The target was a ferredoxin-like protein from Cyanobacteriota, with this sequence: MSNITQPSNFPIIDQPSSSRCVRVCQNRTCKKQGAAKVFAAFTALPIPDVTVTASSCLGQCGNGPMVLVLPDMVWYSGVKPHEVSLLIENHLLGGQRVKQMLYYRFHPQK

Its binding site spanned a set of strands and the loops around them. The binder was a 73-residue minibinder, which began as: SFNPRAYSIEEQIALAEVLAQNMDELEAIAKKGGINSEAFRRFVRKVAKKAGVSERKARPFVKKFFRNAFGDQ

Folding the sequences together gives this model.
Amino acid sequence: MSNITQPSNFPIIDQPSSSRCVRVCQNRTCKKQGAAKVFAAFTALPIPDVTVTASSCLGQCGNGPMVLVLPDMVWYSGVKPHEVSLLIENHLLGGQRVKQMLYYRFHPQK
Amino acid sequence: SFNPRAYSIEEQIALAEVLAQNMDELEAIAKKGGINSEAFRRFVRKVAKKAGVSERKARPFVKKFFRNAFGDQ
């Protein structure tokens, strides 16, 4: 009789179940541009169905802080900490991209 | 059409970030032959290999990224 269920029986409540992800670049160049504060602002309150994670260098860090929203495949550049609430409210909660913050290289506008 | 349910979050991260790291090559493809070119097919194979995802699975993702970045080509 083997009863080793105590640690392995507990569900891992922290497992990602979110359908969306926000990637915030934390490369050295992006950090010099404020990316640590941007990450902190995204993680200050939980966002429904969204997991916020740090990314490594995306090859675009001269235009940082870089933020990627998946599965939408939407890229924001030059994100300042005070602008994070606009991204959360309009894009993540409201479903509307913040056009003035879009990274033009990946989202050219006409 | 693109179906995000076909991809785990880990696959989406890997694919999107490899694409961003190789954007210069994808821009060159957009300026010449676009999605229907041999250069695009080779690029999809490169992305798939780097992301650890099959070419069949990578191709719709890369097409979605291409259309978001460059429009219809």
């Amino acid at each position: 009789m083997s009863n080793i269920t105590q640690p392995s029986n507990f569900p891992i409540i922290d497992q990602p179940s979110s359908s969306r992800c926000v990637r915030v670049c934390q490369n050295r160049t992006c950090k010099k541009q404020g990316a640590a504060k941007v990450f902190a602002a995204f993680t200050a309150l939980p966002i429904p169905d969204v997991t916020v994670t740090a990314s490594s260098c995306l090859g675009q860090c001269g235009n940082g802080p870089m933020v990627l929203v998946l599965p939408d495949m939407v890229w924001y550049s030059g994100v300042k900490p005070h602008e994070v609430s606009l991204l959360i409210e309009n894009h993540l909660l409201g479903g509307q991209r913040v056009k003035q913050m879009l990274y033009y290289r990946f989202h050219p506008q006409k | 059409s693109f179906n995000p349910r076909a991809y785990s979050i880990e696959e989406q991260i890997a694919l999107a970030e490899v694409l961003a790291q190789n954007m210069d090559e994808l821009e060159a493809i957009a300026k010449k032959g676009g999605i229907n070119s041999e250069a695009f097919r080779r690029f999809v194979r490169k992305v798939a290999k780097k992301a650890g995802v099959s070419e069949r699975k990578a191709r719709p993702f890369v097409k979605k990224f291409f259309r978001n970045a460059f429009g219809d080509q």

On the target, the strands presented Cys21, Leu68, Leu70, Met73 and Trp75, along with the charged Arg20 and Arg23. The loops added Leu58, Gln60, Pro71, Arg105 and Phe106, among others. The binder met this surface with its first and third helices and its N-terminal loop.

All structures and binding outcomes here were predicted by computer, not measured. Each step was compared with the parent sequence, meaning the best design up to that point.

The first step changed phenylalanine 61 to methionine in the binder's third helix, and computed binding stayed about level. Both side chains lay against the target's Met73, suggesting that a flexible nonpolar chain could serve here as well as a ring. The parent sequence was kept.

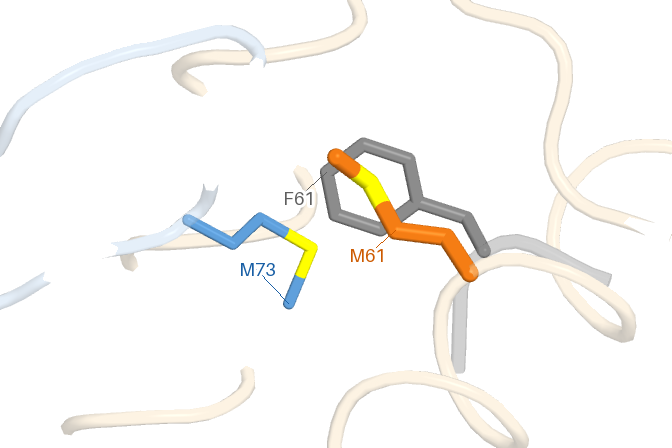
Phenylalanine 61 to methionine beside target Met73, with the old side chain in gray, the new one in orange and the target in blue. Only one of the repeated predictions is pictured each time, with dashes for its possible hydrogen bonds; a bond that most other predictions lack is treated as absent in the text.

Next came glutamine 12 to isoleucine in the first helix, with asparagine 68 to isoleucine and alanine 69 to tyrosine in the third. Computed binding went down. Binder Ile12 still touched target Pro71, and Tyr69 gained a hydrogen bond to the backbone of target Phe106, while Ile68 found no lasting partner. Elsewhere, binder Pro4 left target Pro71 and binder Phe65 left target Trp75. Those losses may have cost more than the new bond returned, and the set was dropped.

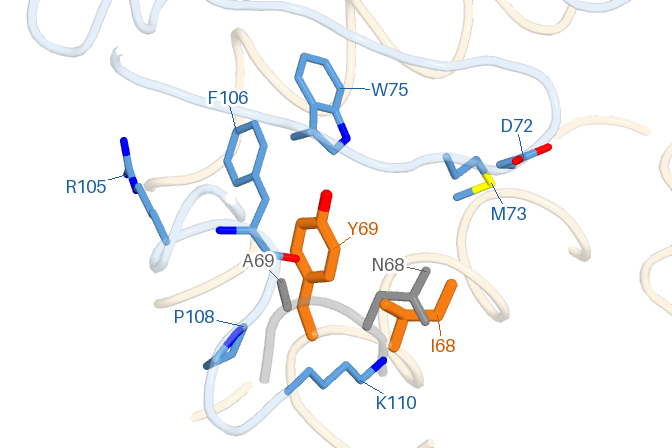
Alanine 69 to tyrosine and asparagine 68 to isoleucine, near target Met73, Trp75, Phe106 and Pro108.

Changing glutamine 12 to leucine and methionine 23 to phenylalanine, both in the first helix, raised computed binding. Leu12 reached the target's Leu70 as well as Pro71, replacing a polar amide with hydrocarbon on a nonpolar patch. Phe23 kept the methionine's partners, target Arg105 and Phe106, whose flat groups can both favor an aromatic neighbor. Either mutation could have supplied the gain, and both entered the parent sequence.

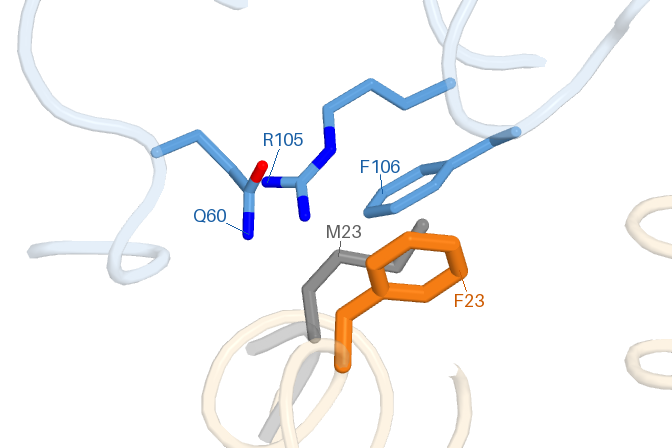
Methionine 23 to phenylalanine, with target Gln60, Arg105 and Phe106.

With phenylalanine 66 to histidine, in the third helix, computed binding went up. Neither residue made lasting contact with the target, but the neighboring binder Phe65 regained a contact with target Met73 that it had lost in the previous step. The effect was probably indirect, perhaps through how the helix sat. His66 was carried forward.

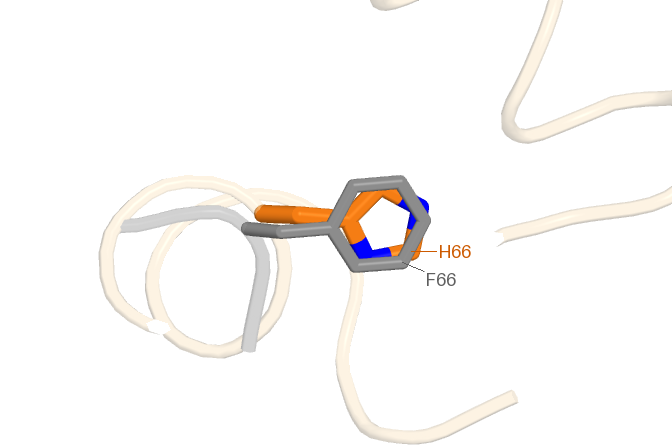
Phenylalanine 66 to histidine, with no target residue near enough to show.

Isoleucine 9 to alanine and phenylalanine 23 to methionine, both in the first helix, sent computed binding sharply down. Ile9 had rested on target Cys21 and Leu70, which alanine was too short to reach. Met23 still met target Arg105 and Phe106, though without a ring. Both mutations plausibly reduced the nonpolar surface buried at the interface, and neither was kept.

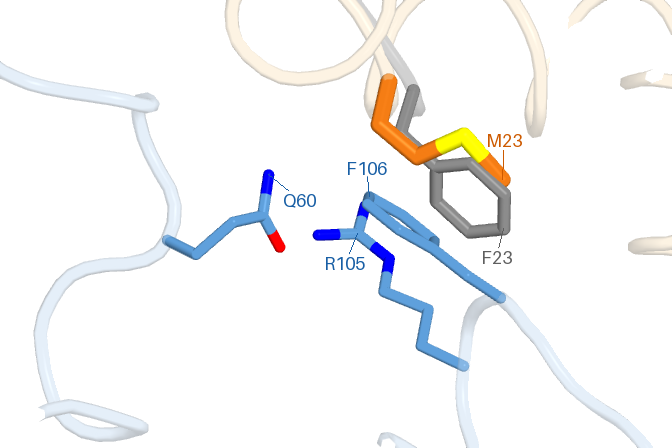
Phenylalanine 23 to methionine, with target Gln60, Arg105 and Phe106.

The following step combined phenylalanine 2 to tyrosine, isoleucine 9 to methionine and phenylalanine 61 to methionine. Predicted binding rose, and all three were kept. In the N-terminal loop, Tyr2 stayed against target Met73 and added a hydrogen bond to the backbone of target Pro71, an interaction well suited to its hydroxyl. In the first helix, the longer Met9 retained target Cys21 and Leu70 and also reached Arg20. Met61 still lay on target Met73 and had been neutral alone, so positions 2 and 9 were the likelier contributors.

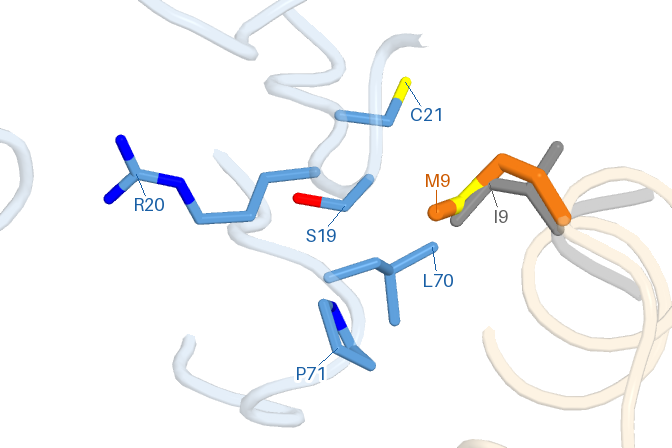
Isoleucine 9 to methionine, among target Arg20, Cys21, Leu70 and Pro71.

When leucine 12 to phenylalanine was paired with aspartate 72 to alanine, in the binder's C-terminal loop, computed binding fell. Phe12 kept target Leu70 and Pro71 and extended to Met73, but binder Tyr2 and Pro4 lost their contacts with that patch, including the hydrogen bond. The ring may have crowded out the N-terminal loop. Binder position 72 had no lasting partner in either form, and the parent sequence stood.

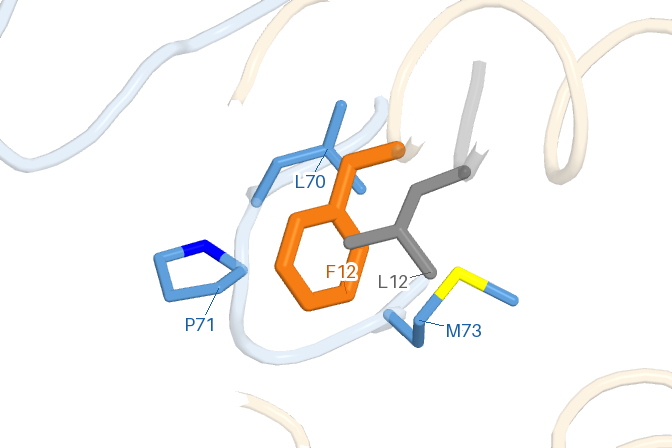
Leucine 12 to phenylalanine, beside target Leu70, Pro71 and Met73.

Glutamate 27 to leucine, in the first helix, left computed binding essentially unchanged and was not adopted. A salt bridge to target Arg105 gave way to a glancing contact. That bridge seemed dispensable, perhaps because binder Asp24 also paired with the same arginine.

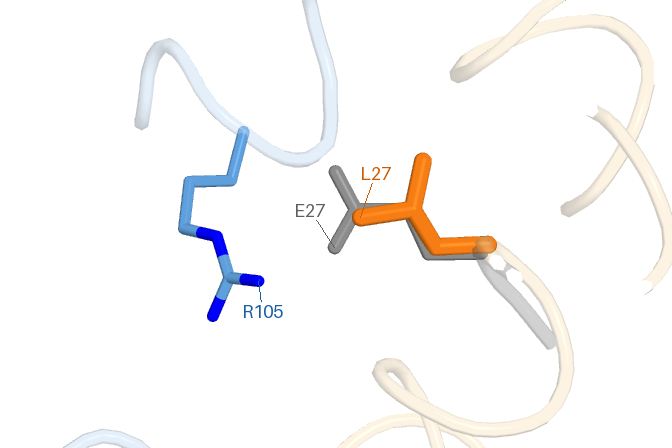
Glutamate 27 to leucine, with target Arg105.

Aspartate 72 to glutamate made no real difference to computed binding. The mutation preserved the negative charge in a binder loop position that did not engage the target before or after. Asp72 stayed in the parent sequence.

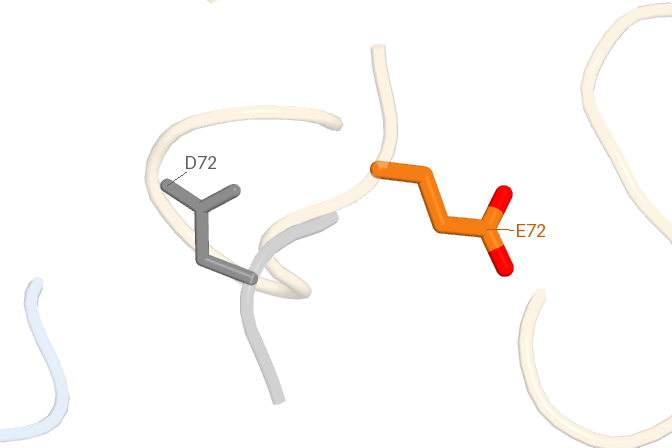
Aspartate 72 to glutamate, with the old binder laid onto the new pose and no target residue close enough to draw.

Three mutations in the first helix came together: leucine 12 to phenylalanine, glutamate 17 to glutamine and phenylalanine 23 to valine. Computed binding declined, and they were discarded. Gln17 traded the salt bridge with target Arg23 for hydrogen bonds to target Arg23 and Ser56, and the small Val23 held target Phe106 but lost Arg105. Binder Tyr2 and Pro4 again came away from the target, which strengthened the suspicion that Phe12 displaced them, although any of the three could have contributed to the decline.

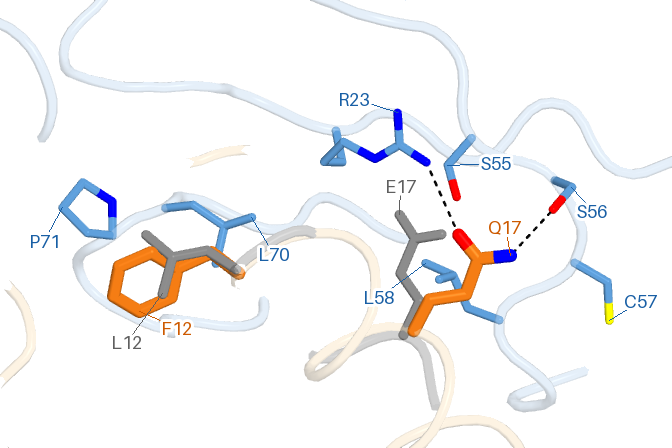
Glutamate 17 to glutamine and leucine 12 to phenylalanine, with target Arg23, Ser56, Leu58, Leu70 and Pro71.

After isoleucine 13 to valine and phenylalanine 23 to leucine, in the same helix, computed binding dropped steeply. Both residues kept their partners, target Arg23 and Leu70 for Val13 and target Arg105 and Phe106 for Leu23. However, binder Leu12 lost target Leu70, and binder Phe65 lost target Trp75. Two smaller side chains may have loosened the fit well beyond their own positions. The pair was rejected.

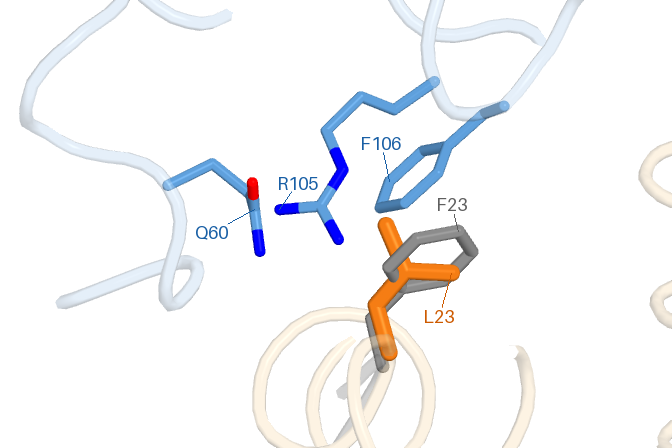
Phenylalanine 23 to leucine, with target Gln60, Arg105 and Phe106.

In the third helix, phenylalanine 65 to serine, asparagine 68 to serine and alanine 69 to leucine together brought computed binding far down. Phe65 had spanned target Met73, Trp75 and Phe106, whereas Ser65 only grazed Met73 and Phe106. Ser68 remained marginal, Leu69 lost the alanine's contact with target Phe106, and binder Pro4 and Lys64 also disengaged. Removing a large nonpolar group from this cluster was a likely cause, though it was not tested alone. None was carried forward.

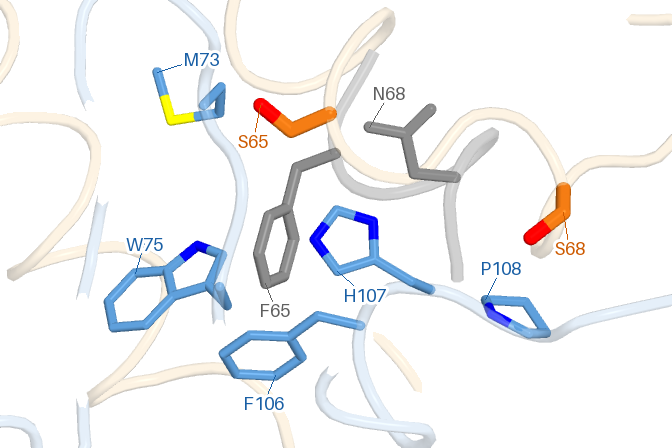
Phenylalanine 65 to serine and asparagine 68 to serine, near target Met73, Trp75, Phe106, His107 and Pro108.

At the binder's C-terminus, aspartate 72 to glutamate and glutamine 73 to isoleucine left computed binding about where it was. Neither position settled against the target, so the added hydrocarbon apparently had nothing to cover. The parent sequence remained.

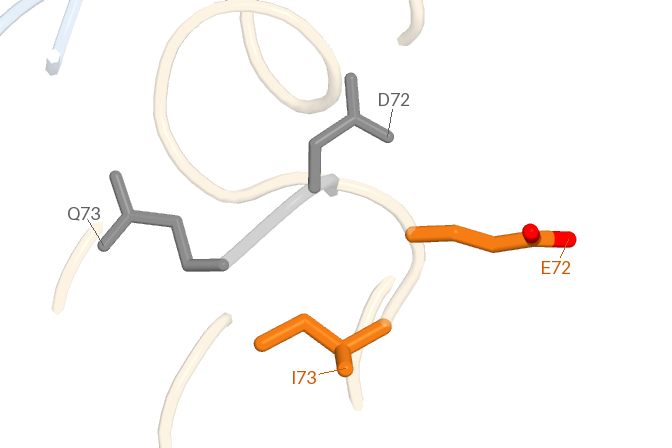
Glutamine 73 to isoleucine and aspartate 72 to glutamate, with the old binder laid onto the new pose and no target residue in range.

With phenylalanine 65 to methionine and asparagine 68 to glutamine, computed binding held roughly steady. Met65 preserved the contacts with target Met73, Trp75 and Phe106, suggesting that nonpolar bulk mattered more here than aromaticity. Gln68 formed hydrogen bonds to target His107 and to the backbone of target Met73 and Phe106, while binder Leu12 slipped off target Leu70. New hydrogen bonds need not bring a net gain, since polar groups give up water to form them. The pair was set aside.

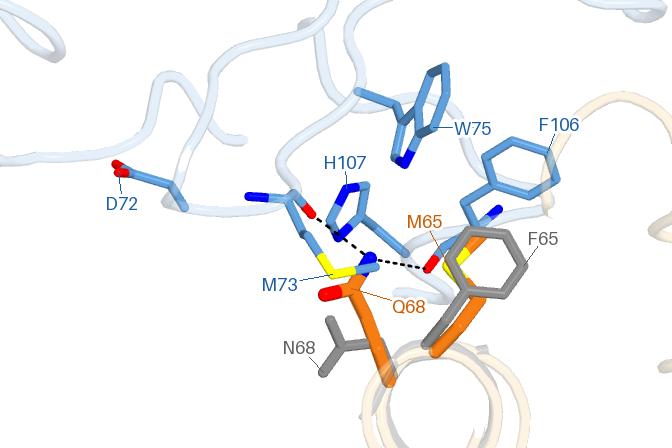
Asparagine 68 to glutamine and phenylalanine 65 to methionine, with target Met73, Trp75, Phe106 and His107.

Phenylalanine 23 to isoleucine, combined with lysine 64 to serine in the third helix, lowered computed binding. Ile23 touched target Phe106 but no longer Arg105, and Ser64 lacked the long chain that had lain on target Met73. Binder Phe65 also lost target Trp75. Either shortening could have been responsible, and neither was retained.

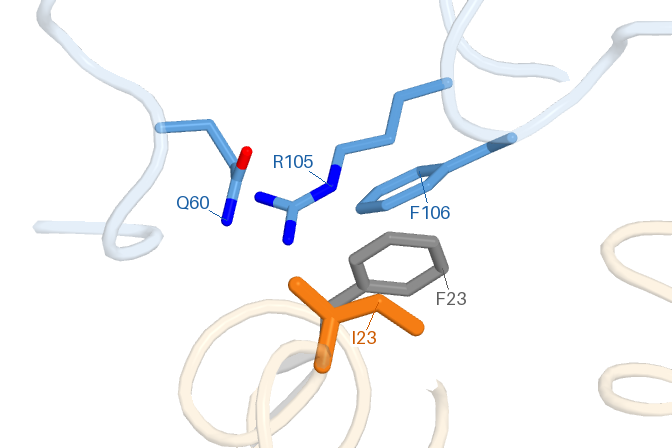
Phenylalanine 23 to isoleucine, with target Gln60, Arg105 and Phe106.

The next step made methionine 9 to threonine and glutamate 27 to aspartate, and computed binding fell a long way. Thr9 kept only target Cys21, giving up Arg20 and Leu70, while the shorter Asp27 no longer bridged to target Arg105. Because losing that bridge had been tolerated with leucine, position 9 was the stronger suspect. The parent sequence was unchanged.

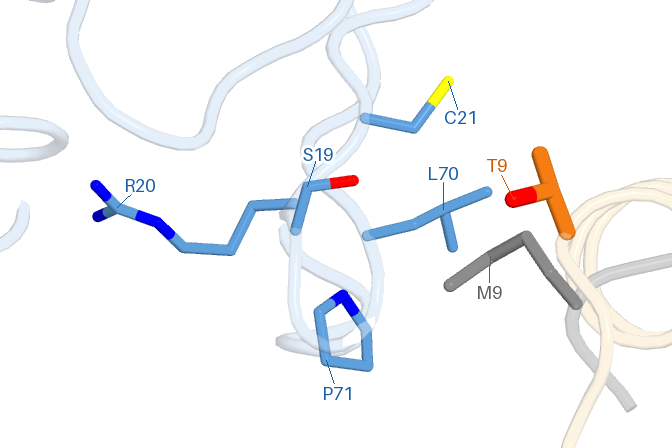
Methionine 9 to threonine, among target Arg20, Cys21, Leu70 and Pro71.

Alanine 16 to tryptophan, alone in the first helix, caused a large drop in computed binding. The alanine had only brushed target Leu68, Leu70 and Trp75, and the tryptophan pressed against all of them as well as Met73. Yet binder Phe65 lost target Trp75, and binder Ala69 lost target Phe106. The bulky ring probably acted as a wedge, gaining its contacts at the third helix's expense. Ala16 stayed.

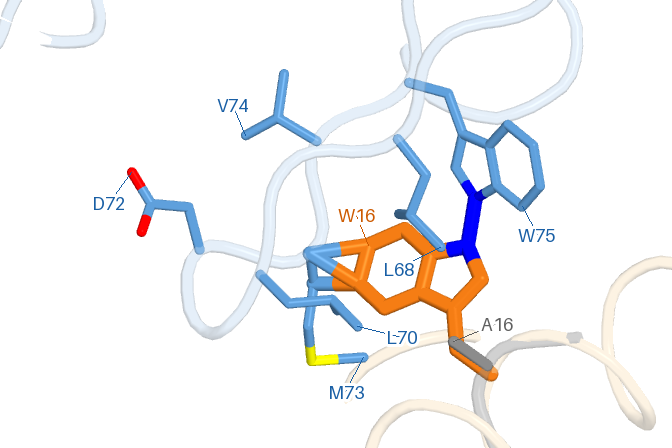
Alanine 16 to tryptophan, with target Leu68, Leu70, Met73 and Trp75.

Glutamate 17 to tyrosine and glutamine 73 to phenylalanine took computed binding down. Tyr17 still lay on target Leu58 but could not replace the salt bridge to target Arg23, and binder Phe73 found no partner. The binder shifted on the target: its Tyr2 lost the hydrogen bond to the backbone of target Pro71, and its Lys64 formed one instead. The charge pair may have helped hold the first helix in register. Both mutations were dropped.

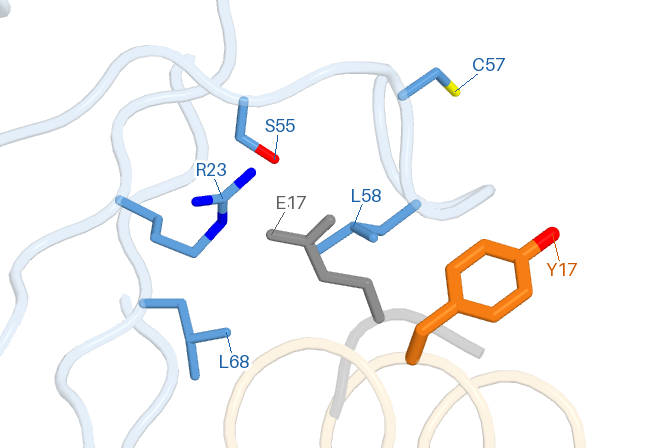
Glutamate 17 to tyrosine, near target Arg23, Cys57 and Leu58.

On changing phenylalanine 23 to glutamine, computed binding went down. Gln23 hydrogen-bonded to target Arg105 and still touched target Phe106, but this apparently did not make up for a broad ring lying against both. Phe23 was retained.

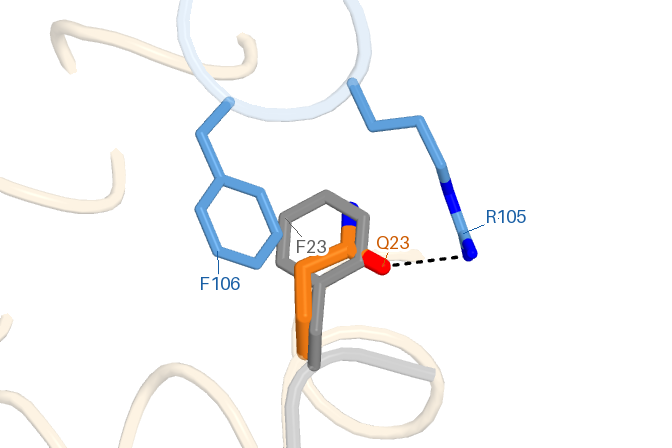
Phenylalanine 23 to glutamine beside target Arg105 and Phe106, with the old binder laid onto the new pose.

The best design overall was the parent sequence established in the sixth step: SYNPRAYSMEELIALAEVLAQNFDELEAIAKKGGINSEAFRRFVRKVAKKAGVSERKARPMVKKFHRNAFGDQ

It differed from the start by Tyr2, Met9, Leu12, Phe23, Met61 and His66. Its computed binding was far above that of the starting design, and its interface was predicted with confidence.

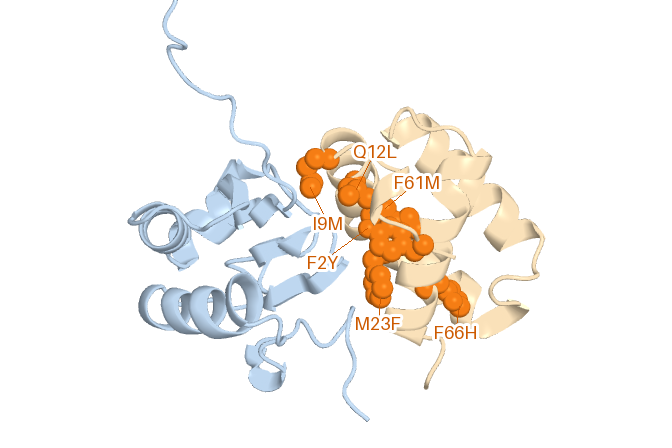
The final complex, with the target in pale blue, the binder in pale orange and the side chains that differ from the start as orange spheres.

Against this target, the predictions favored a first helix with substantial nonpolar side chains around target Cys21, Leu70 and Pro71: methionine at binder position 9, leucine at 12 and isoleucine at 13. At position 23 they favored phenylalanine against target Arg105 and Phe106, since every design that replaced it did worse, although only glutamine was tested alone. Position 65 appeared to need a large nonpolar group across target Met73, Trp75 and Phe106, with phenylalanine or methionine serving both there and at 61. The favored polar features were binder Tyr2 bonded to the backbone of target Pro71 and binder Glu17 paired with target Arg23. Binder Asp24 bridged to target Arg105 but was never varied, and His66 helped without a direct contact.

The predictions argued against small residues at binder positions 9 and 65, phenylalanine at 12 and especially tryptophan at 16, where alanine seemed to leave room for the third helix. Leucine at 27 and mutations at the C-terminus offered no predicted gain, and new contacts tended to go unrewarded when they came at the cost of several established ones.